Student: The target is a bacterial glyoxalase, with this sequence: MRLVSTVIYVDDVVRTIGFYEAAFGCGVKFLDADVRMPGRIDGQVYQFAELDVAGATLQFGTHALGALLMPGFERPSGGGPSGVEIAFYTDDVPGAFARAVAAGATPLRAPETMPWGQEVAYVRSLEGTFIGLCAPIGEPADPS

The starting minibinder, 68 residues long, is: GSHLIIRLILTEDGIIVEVDPDGPPVVDEGDEVIDPIFMNPDDLEDHIESARRYAEMLYPAYLERRRQ

Structure prediction before any mutation:
């Protein structure tokens, strides 16, 4: 089996991909701002996008699209973060953290050098996903 | 930035991919056109692969609509 992509479901794909581009330098590959599917419900937003993250594929769909395509899909309750973390390697953890916060990320842990020598920071993305910003020293630390 | 048009046409017999088409789509009754906007055309073959995967994600629902 081959992992092809990860899909994050959000309320506003257009706003979210703008944030990921500004915060993390993710390149937008494509956007479909009005996905025309049967069974669409008036007042709901149906959007889909694909980003290229240094050769990895990250995708975003609206919650309404997810519910339309996947039987059993449920919007996360409470509006809080999911049980998912996305980790980025960067050679400039303080710079990456500052750029993410300037782009609208919520700071969770400012850059800190861990006892094993790895510099790490954490933010929450615009949609509430946990984001690790890590210096590339072996496997990412697991402070969660 | 730069944009690339990759038109996707869903048909009863499969998915047609048209790169940078010149003019309106030529479609049969029941065909559907999907118009994602592709950016940064540095790797055309990668973009075509992504376009096809996107159409394939939508295709089962199209076939169901076609039967109604």
């Amino acid at each position: 089996m081959r992992l092809v992509s990860t899909v994050i479901y959000v309320d506003d794909v257009v706003r979210t991909i703008g944030f990921y581009e500004a915060a993390f330098g993710c390149g937008v590959k494509f956007l479909d701002a009005d996905v025309r599917m049967p069974g669409r419900i008036d007042g709901q937003v149906y959007q889909f996008a694909e980003l290229d993250v240094a050769g990895a594929t990250l995708q975003f769909g609206t919650h309404a699209l997810g519910a339309l395509l996947m039987p059993g899909f449920e919007r996360p309750s409470g509006g809080g973060p999911s049980g998912v973390e996305i980790a980025f390697y960067t050679d400039d953890v303080p710079g990456a953290f500052a750029r993410a916060v300037a782009a609208g990320a919520t700071p969770l842990r400012a850059p800190e050098t861990m006892p094993w020598g790895q510099e790490v920071a954490y933010v929450r993305s615009l949609e509430g996903t946990f984001i690790g910003l890590c210096a590339p020293i072996g496997e990412p630390a697991d402070p969660s | 930035g730069s944009h690339l048009i990759i038109r996707l046409i869903l048909t009863e017999d499969g998915i047609i991919v048209e790169v940078d088409p010149d003019g309106p789509p030529v479609v049969d009754e029941g065909d559907e056109v999907i118009d994602p906007i592709f950016m940064n055309p540095d790797d055309l073959e990668d973009h075509i692969e992504s376009a096809r995967r996107y159409a394939e994600m939508l295709y089962p629902a199209y076939l169901e609509r076609r039967r109604q």

Where does it sit?

Tutor: Against the target strand running from V28 to D32, and on nearby residues including F48, E50 and L69. The binder meets them mainly with a loop and a helix. Every structure and outcome here is computed; none is measured.

Student: What happens to binding when the binder carries I34D?

Tutor: It is predicted to deteriorate sharply, so the starting sequence remains our working design. I34, in the binder's third strand, only grazes target D32 and R36, yet the variant cannot be placed reliably. Aspartate may repel target D32 or destabilize its own strand.

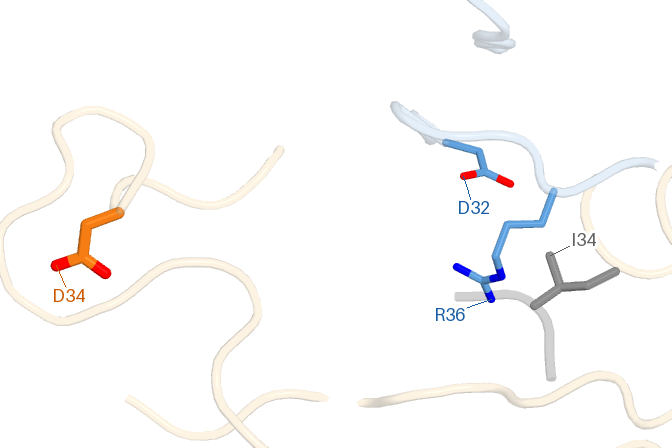
I34D overlaid on the earlier pose, with the old side chain gray, the new one orange, and target D32 and R36 blue. In every panel, a dashed line is a polar contact in that particular model; the text follows the consensus of the predictions, so the two can differ.

Student: Is the design with I37R, L58R and R65M an upgrade or a downgrade?

Tutor: A large predicted downgrade. Binder I37 makes a backbone hydrogen bond with target L31, L58 rests against target V35, M37 and L69, and R65 against target P38. No dependable pose survives. Charges may suit the formerly hydrophobic positions poorly, but the substitutions cannot be separated.

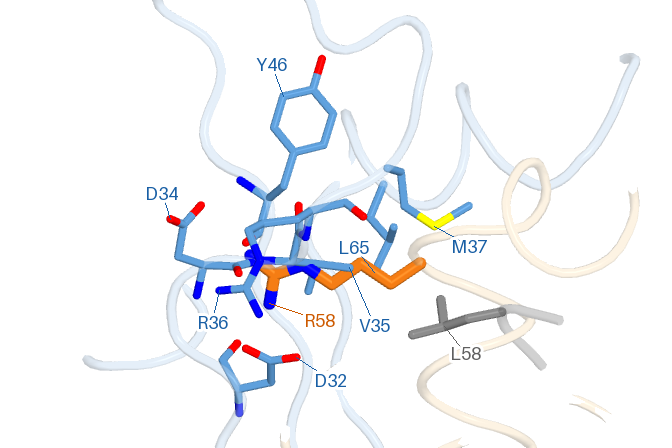
L58R overlaid on the earlier pose, near target V35, M37 and L65.

Student: Are F38Y, Y54F and R65K together expected to increase affinity?

Tutor: No; a decrease is expected, and the placement becomes uncertain. Binder F38 lies against target K29 and F30, while Y54 contacts target F30 and F48 and hydrogen-bonds to D32. Losing the Y54 hydroxyl could remove that bond, though the other substitutions may matter too.

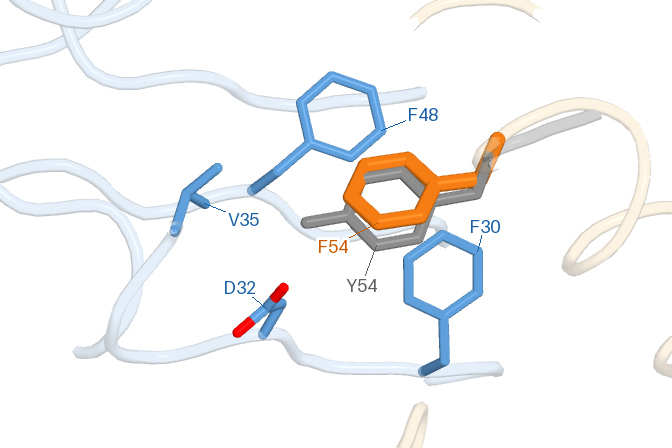
Y54F superimposed on the earlier pose, with target F30, D32, V35 and F48.

Student: Quick check on V33S, P36V and D46N: gain, loss, or wash?

Tutor: A predicted loss, with no trustworthy pose. In the working design, the V33 backbone hydrogen-bonds to target R36, P36 touches target F30, and D46 forms a salt bridge with target K29. Neutral asparagine cannot keep that charge pairing, which is one possible contributor.

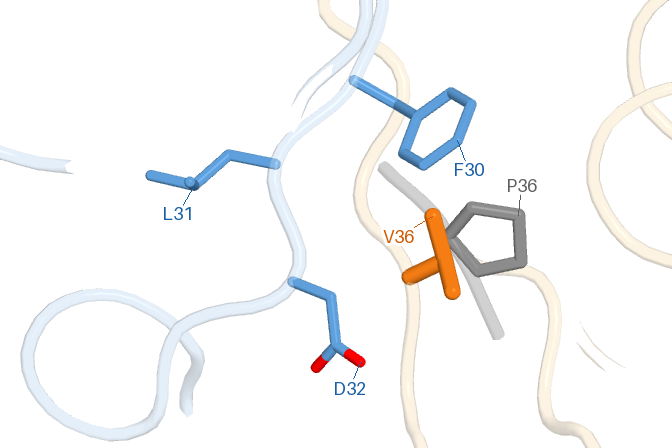
P36V beside target F30, L31 and D32.

Student: How does E56A with R65Y stack up against the working design?

Tutor: Ahead of it in predicted binding, so both are carried forward. Helix position 56 has no lasting target contact before or after. Y65 keeps arginine's contact with target P38 and adds G39 and L68, while binder Y62 also reaches P38. Binder V33 and D35 lose their bonds to target R36. The added packing may outweigh that, but neither substitution is tested alone.

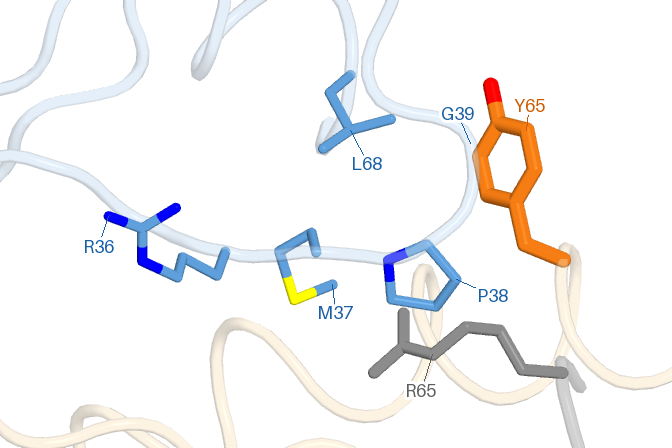
R65Y with target P38, G39 and L68.

Student: How's binding affected by E32W, I37A and Y62L?

Tutor: Very negatively, in the prediction. Binder E32 and Y62 both lean on target P38, and I37 pairs with the backbone of target L31. Alanine could in principle keep that bond, but without a reliable pose the cause stays open.

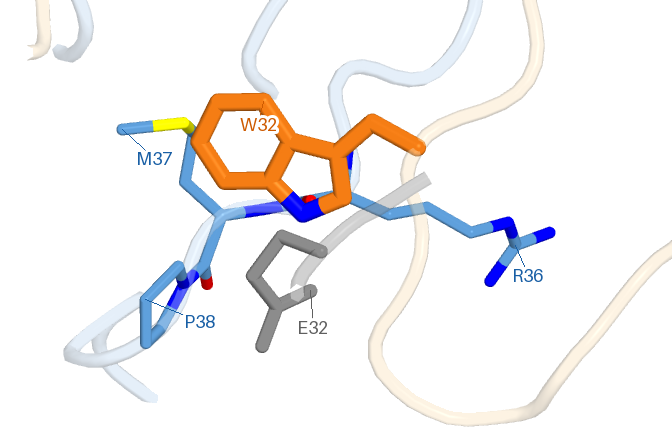
E32W overlaid on the earlier pose, beside target R36, M37 and P38.

Student: What happens with E32V, H47N and Y65A?

Tutor: Binding is predicted to improve, and this becomes the working design. Binder position 32 leaves target P38 and just brushes R36, N47 loosens its contact with target K29, and A65 only skims P38. Binder A61 gains target L68, while L58 loses target L69 and Y62 loses P38. These mostly lighter contacts don't explain the improvement.

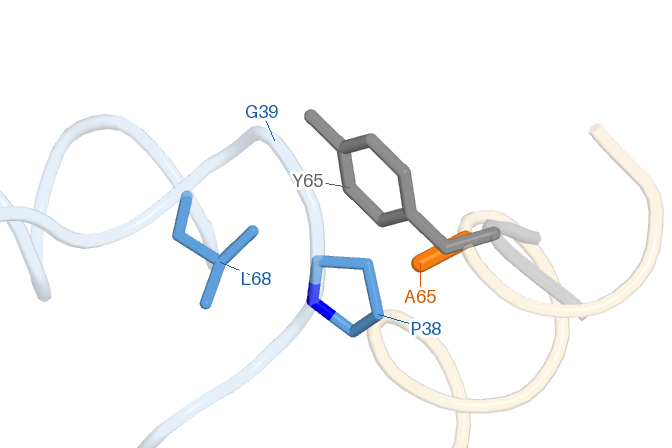
Y65A near target P38, G39 and L68.

Student: Is P36L an upgrade or a downgrade?

Tutor: Neither; a sideways move in predicted binding, so proline stays. Both residues rest against target F30 and D32 from the binder's loop, suggesting that another moderately sized aliphatic side chain can do proline's job.

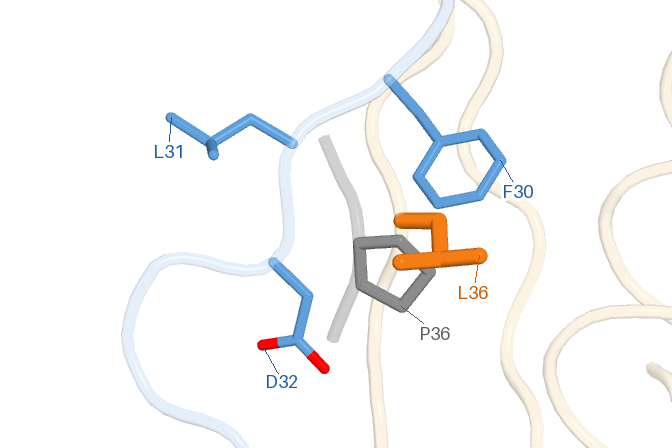
P36L alongside target F30, L31 and D32.

Student: Is M39A with D46E expected to raise affinity?

Tutor: No; a large decrease is expected. Binder A39 keeps the backbone bond to target K29 but loses methionine's packing against V28. Binder E46 scarcely reaches K29, so the salt bridge disappears despite the conserved charge. Binder F38 and S50 lose contacts too. Side-chain length may matter at either position.

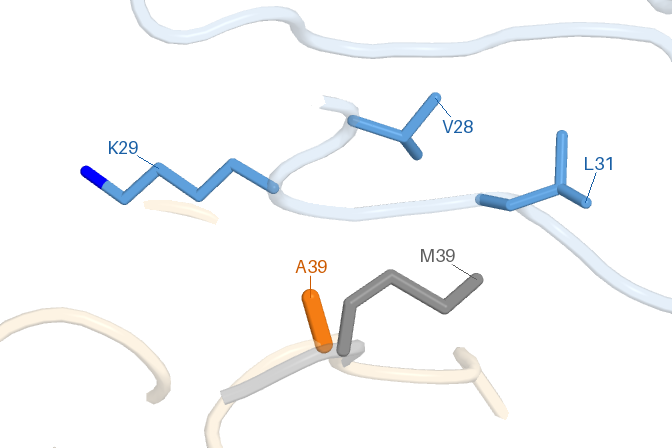
M39A with target V28, K29 and L31.

Student: F38I plus L58R: gain, loss, or wash?

Tutor: A heavy predicted loss. The binder shifts, and position 38 trades target K29 and F30 for packing and a backbone bond with L31, a bond that binder I37 loses. R58 adds target F48 and L69 to M37, but binder P36 comes off target F30 and M39 off V28. The new contacts apparently cannot compensate for a displaced loop.

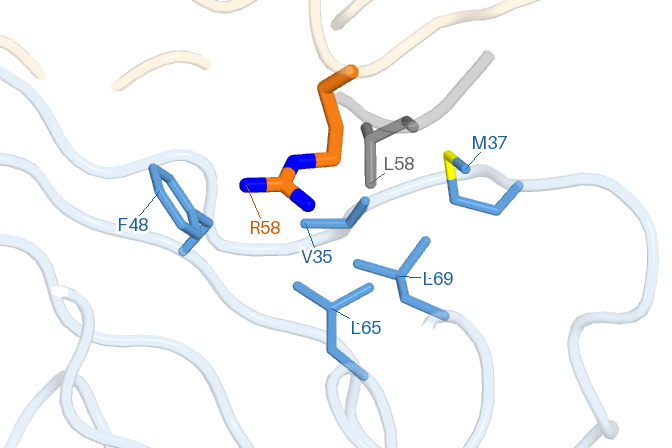
L58R among target M37, F48 and L69.

Student: How does M39D compare with the working design?

Tutor: Far behind it in predicted binding. Aspartate retains both the contact with target V28 and the backbone bond to K29, so lost contacts don't explain this. A plausible cost is stripping water from a charged group beside hydrophobic V28, perhaps with repulsion from target E21.

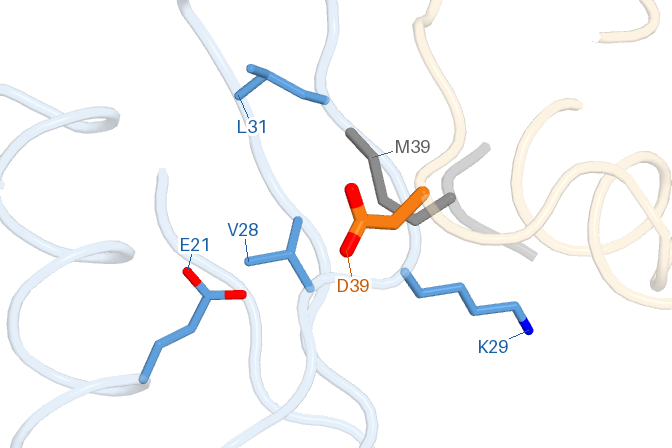
M39D near target E21, V28, K29 and L31.

Student: How's binding affected by V33A, Y54K and L58F?

Tutor: The predicted effect is strongly negative, leaving no credible placement. Binder V33 has no persistent contact by now, and L58 touches target M37. Y54 lies against target F30 and F48 and bonds to D32. Lysine might pair with D32 but offers no aromatic face, a possible liability in this combination.

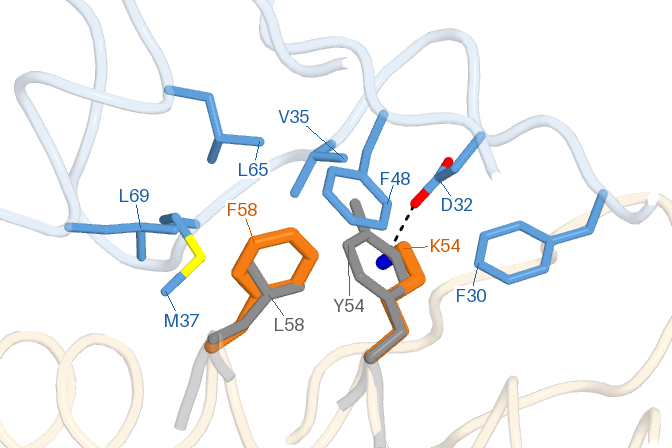
Y54K and L58F with target F30, D32, M37 and F48.

Student: What happens when the binder carries S2D, P36G and M57R?

Tutor: Binding is predicted to deteriorate. Binder position 2 makes no steady contact either way. G36 only brushes target F30, L31 and D32, and binder S50 loses F30. R57 keeps methionine's contacts with target F48 and L69 and adds a hydrogen bond to Q59. A floppier loop, or a charge against that greasy patch, may outweigh the new bond.

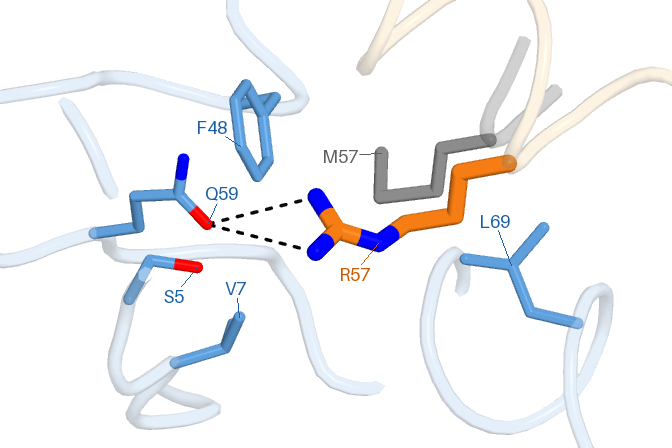
M57R beside target F48, Q59 and L69.

Student: Is F38E with M39D an upgrade or a downgrade?

Tutor: A steep predicted downgrade, with the pose unresolved. These binder loop residues normally cover target V28, K29 and F30. Acids might seem attractive near K29, but they replace hydrophobic packing. M39D already fares badly alone, so the share due to F38E is unknown.

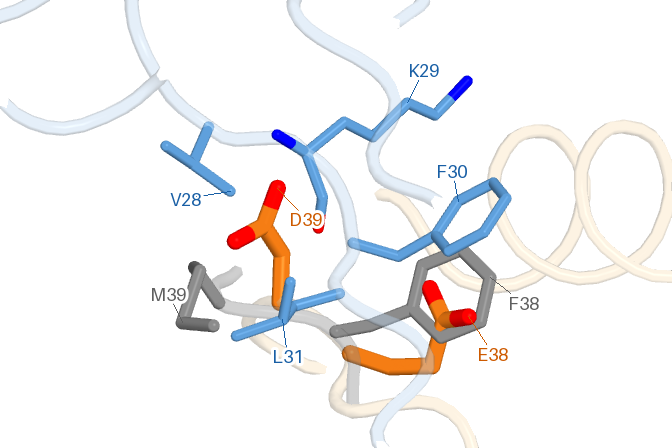
F38E and M39D overlaid on the earlier pose, along target V28 to L31.

Student: Is P36Y expected to increase affinity?

Tutor: No; a large drop is expected. Proline's fit against target F30 and D32 gives way to an uncertain placement. Since leucine is tolerated here, the likelier problem is tyrosine's bulky, rigid ring rather than the loss of proline itself.

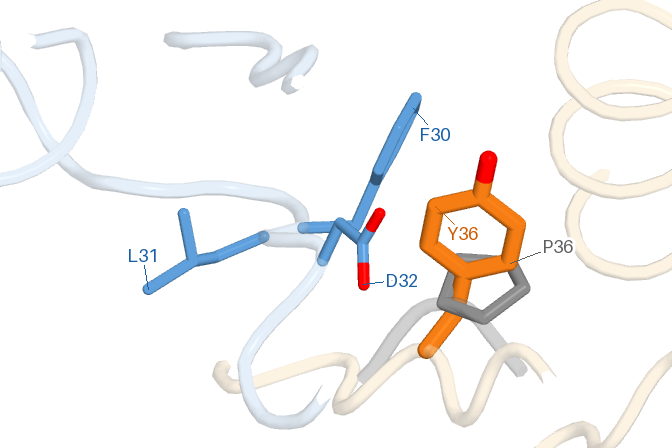
P36Y next to target F30, L31 and D32.

Student: M39Y, M57V and L58W: gain, loss, or wash?

Tutor: A large predicted loss. On the binder's helix, V57 keeps target F48 and L69 and adds L65, while W58 spreads from target M37 to V35, L65 and L68. In the loop, however, Y39 loses target V28 and the backbone bond to K29. Broader helix packing may be unable to replace that anchor.

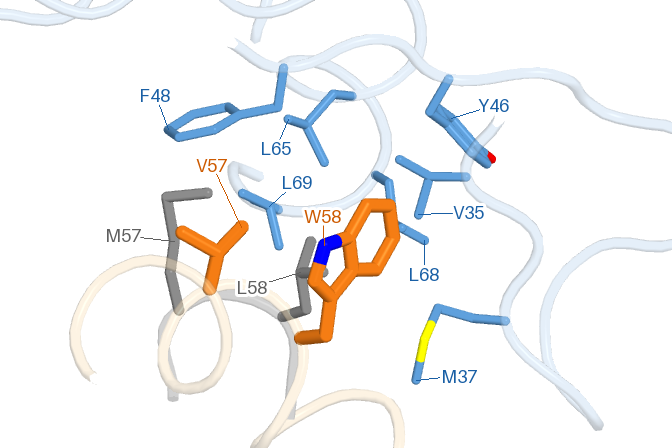
L58W and M57V among target V35, M37, F48, L65, L68 and L69.

Student: How does D46W with A61F stack up?

Tutor: Far behind the working design, by prediction. Binder W46 touches target K29 but cannot form the salt bridge. F61 contacts target M37 and L69 in place of L68. Binder Y62 and A65 gain target P38, but R53 loses target V4 and M57 loses L69. The missing charge pair and crowding along the helix could both contribute.

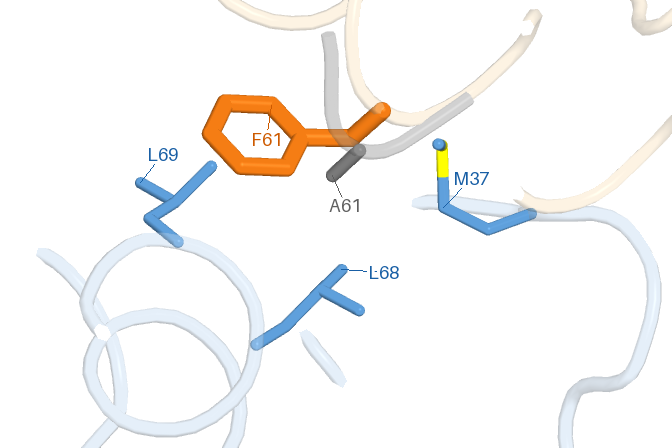
A61F with target M37, L68 and L69.

Student: How's binding affected by G1S?

Tutor: Positively, according to the prediction, so it joins the working design. Neither glycine nor serine at the binder's N-terminus holds a steady contact with the target, so the interface offers no explanation.

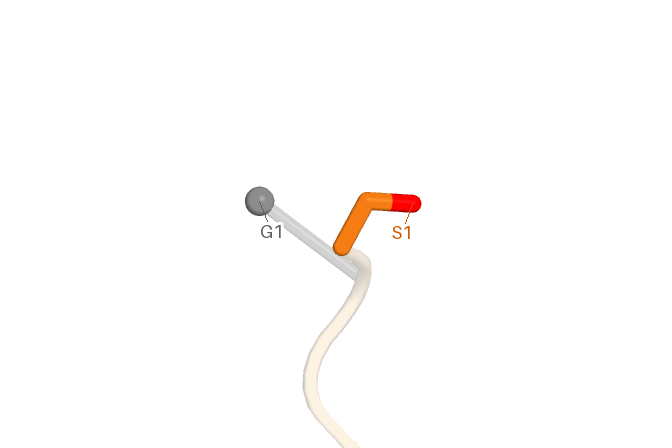
G1S with the old binder overlaid on the new pose, and no target residue close enough to draw.

Student: Which design is best overall?

Tutor: The one carrying G1S, E32V, H47N, E56A and R65A relative to the start: SSHLIIRLILTEDGIIVEVDPDGPPVVDEGDVVIDPIFMNPDDLEDNIESARRYAAMLYPAYLEARRQ

Its predicted binding is far better than the starting design's, and its interface is modelled with confidence.

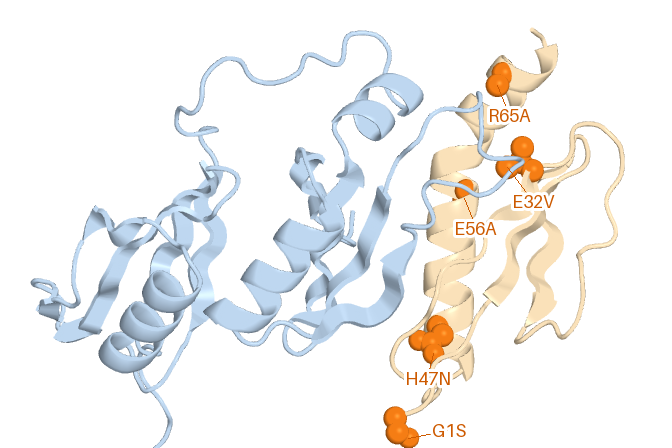
The final complex, with the target pale blue, the binder pale orange, and side chains that differ from the start as orange spheres.

Student: So what does this target want from a binder?

Tutor: The predictions favor a loop whose backbone, at I37 and M39, pairs with target L31 and K29. Its side chains are hydrophobic: proline or leucine at 36 against target F30, phenylalanine at 38 over K29 and F30, and methionine at 39 against V28.

On the helix, they favor a short acid, D46, for target K29; a small hydroxyl, S50, for target K29 and E50; and positive R53 for E50. Binder Y54 supplies a ring for target F30 and F48 and a hydrogen bond to D32. Hydrophobic M57 covers target F48 and L69, and small A61 meets L68.

The clearest things to avoid are aspartate at binder positions 34 or 39 and tyrosine at 36. Arginine at 57 or 58 and aromatic bulk at 46, 58 or 61 also look unfavorable, though they appear only in combinations. The predicted gains all come from substitutions at the margins of the interface or away from it, with this core preserved.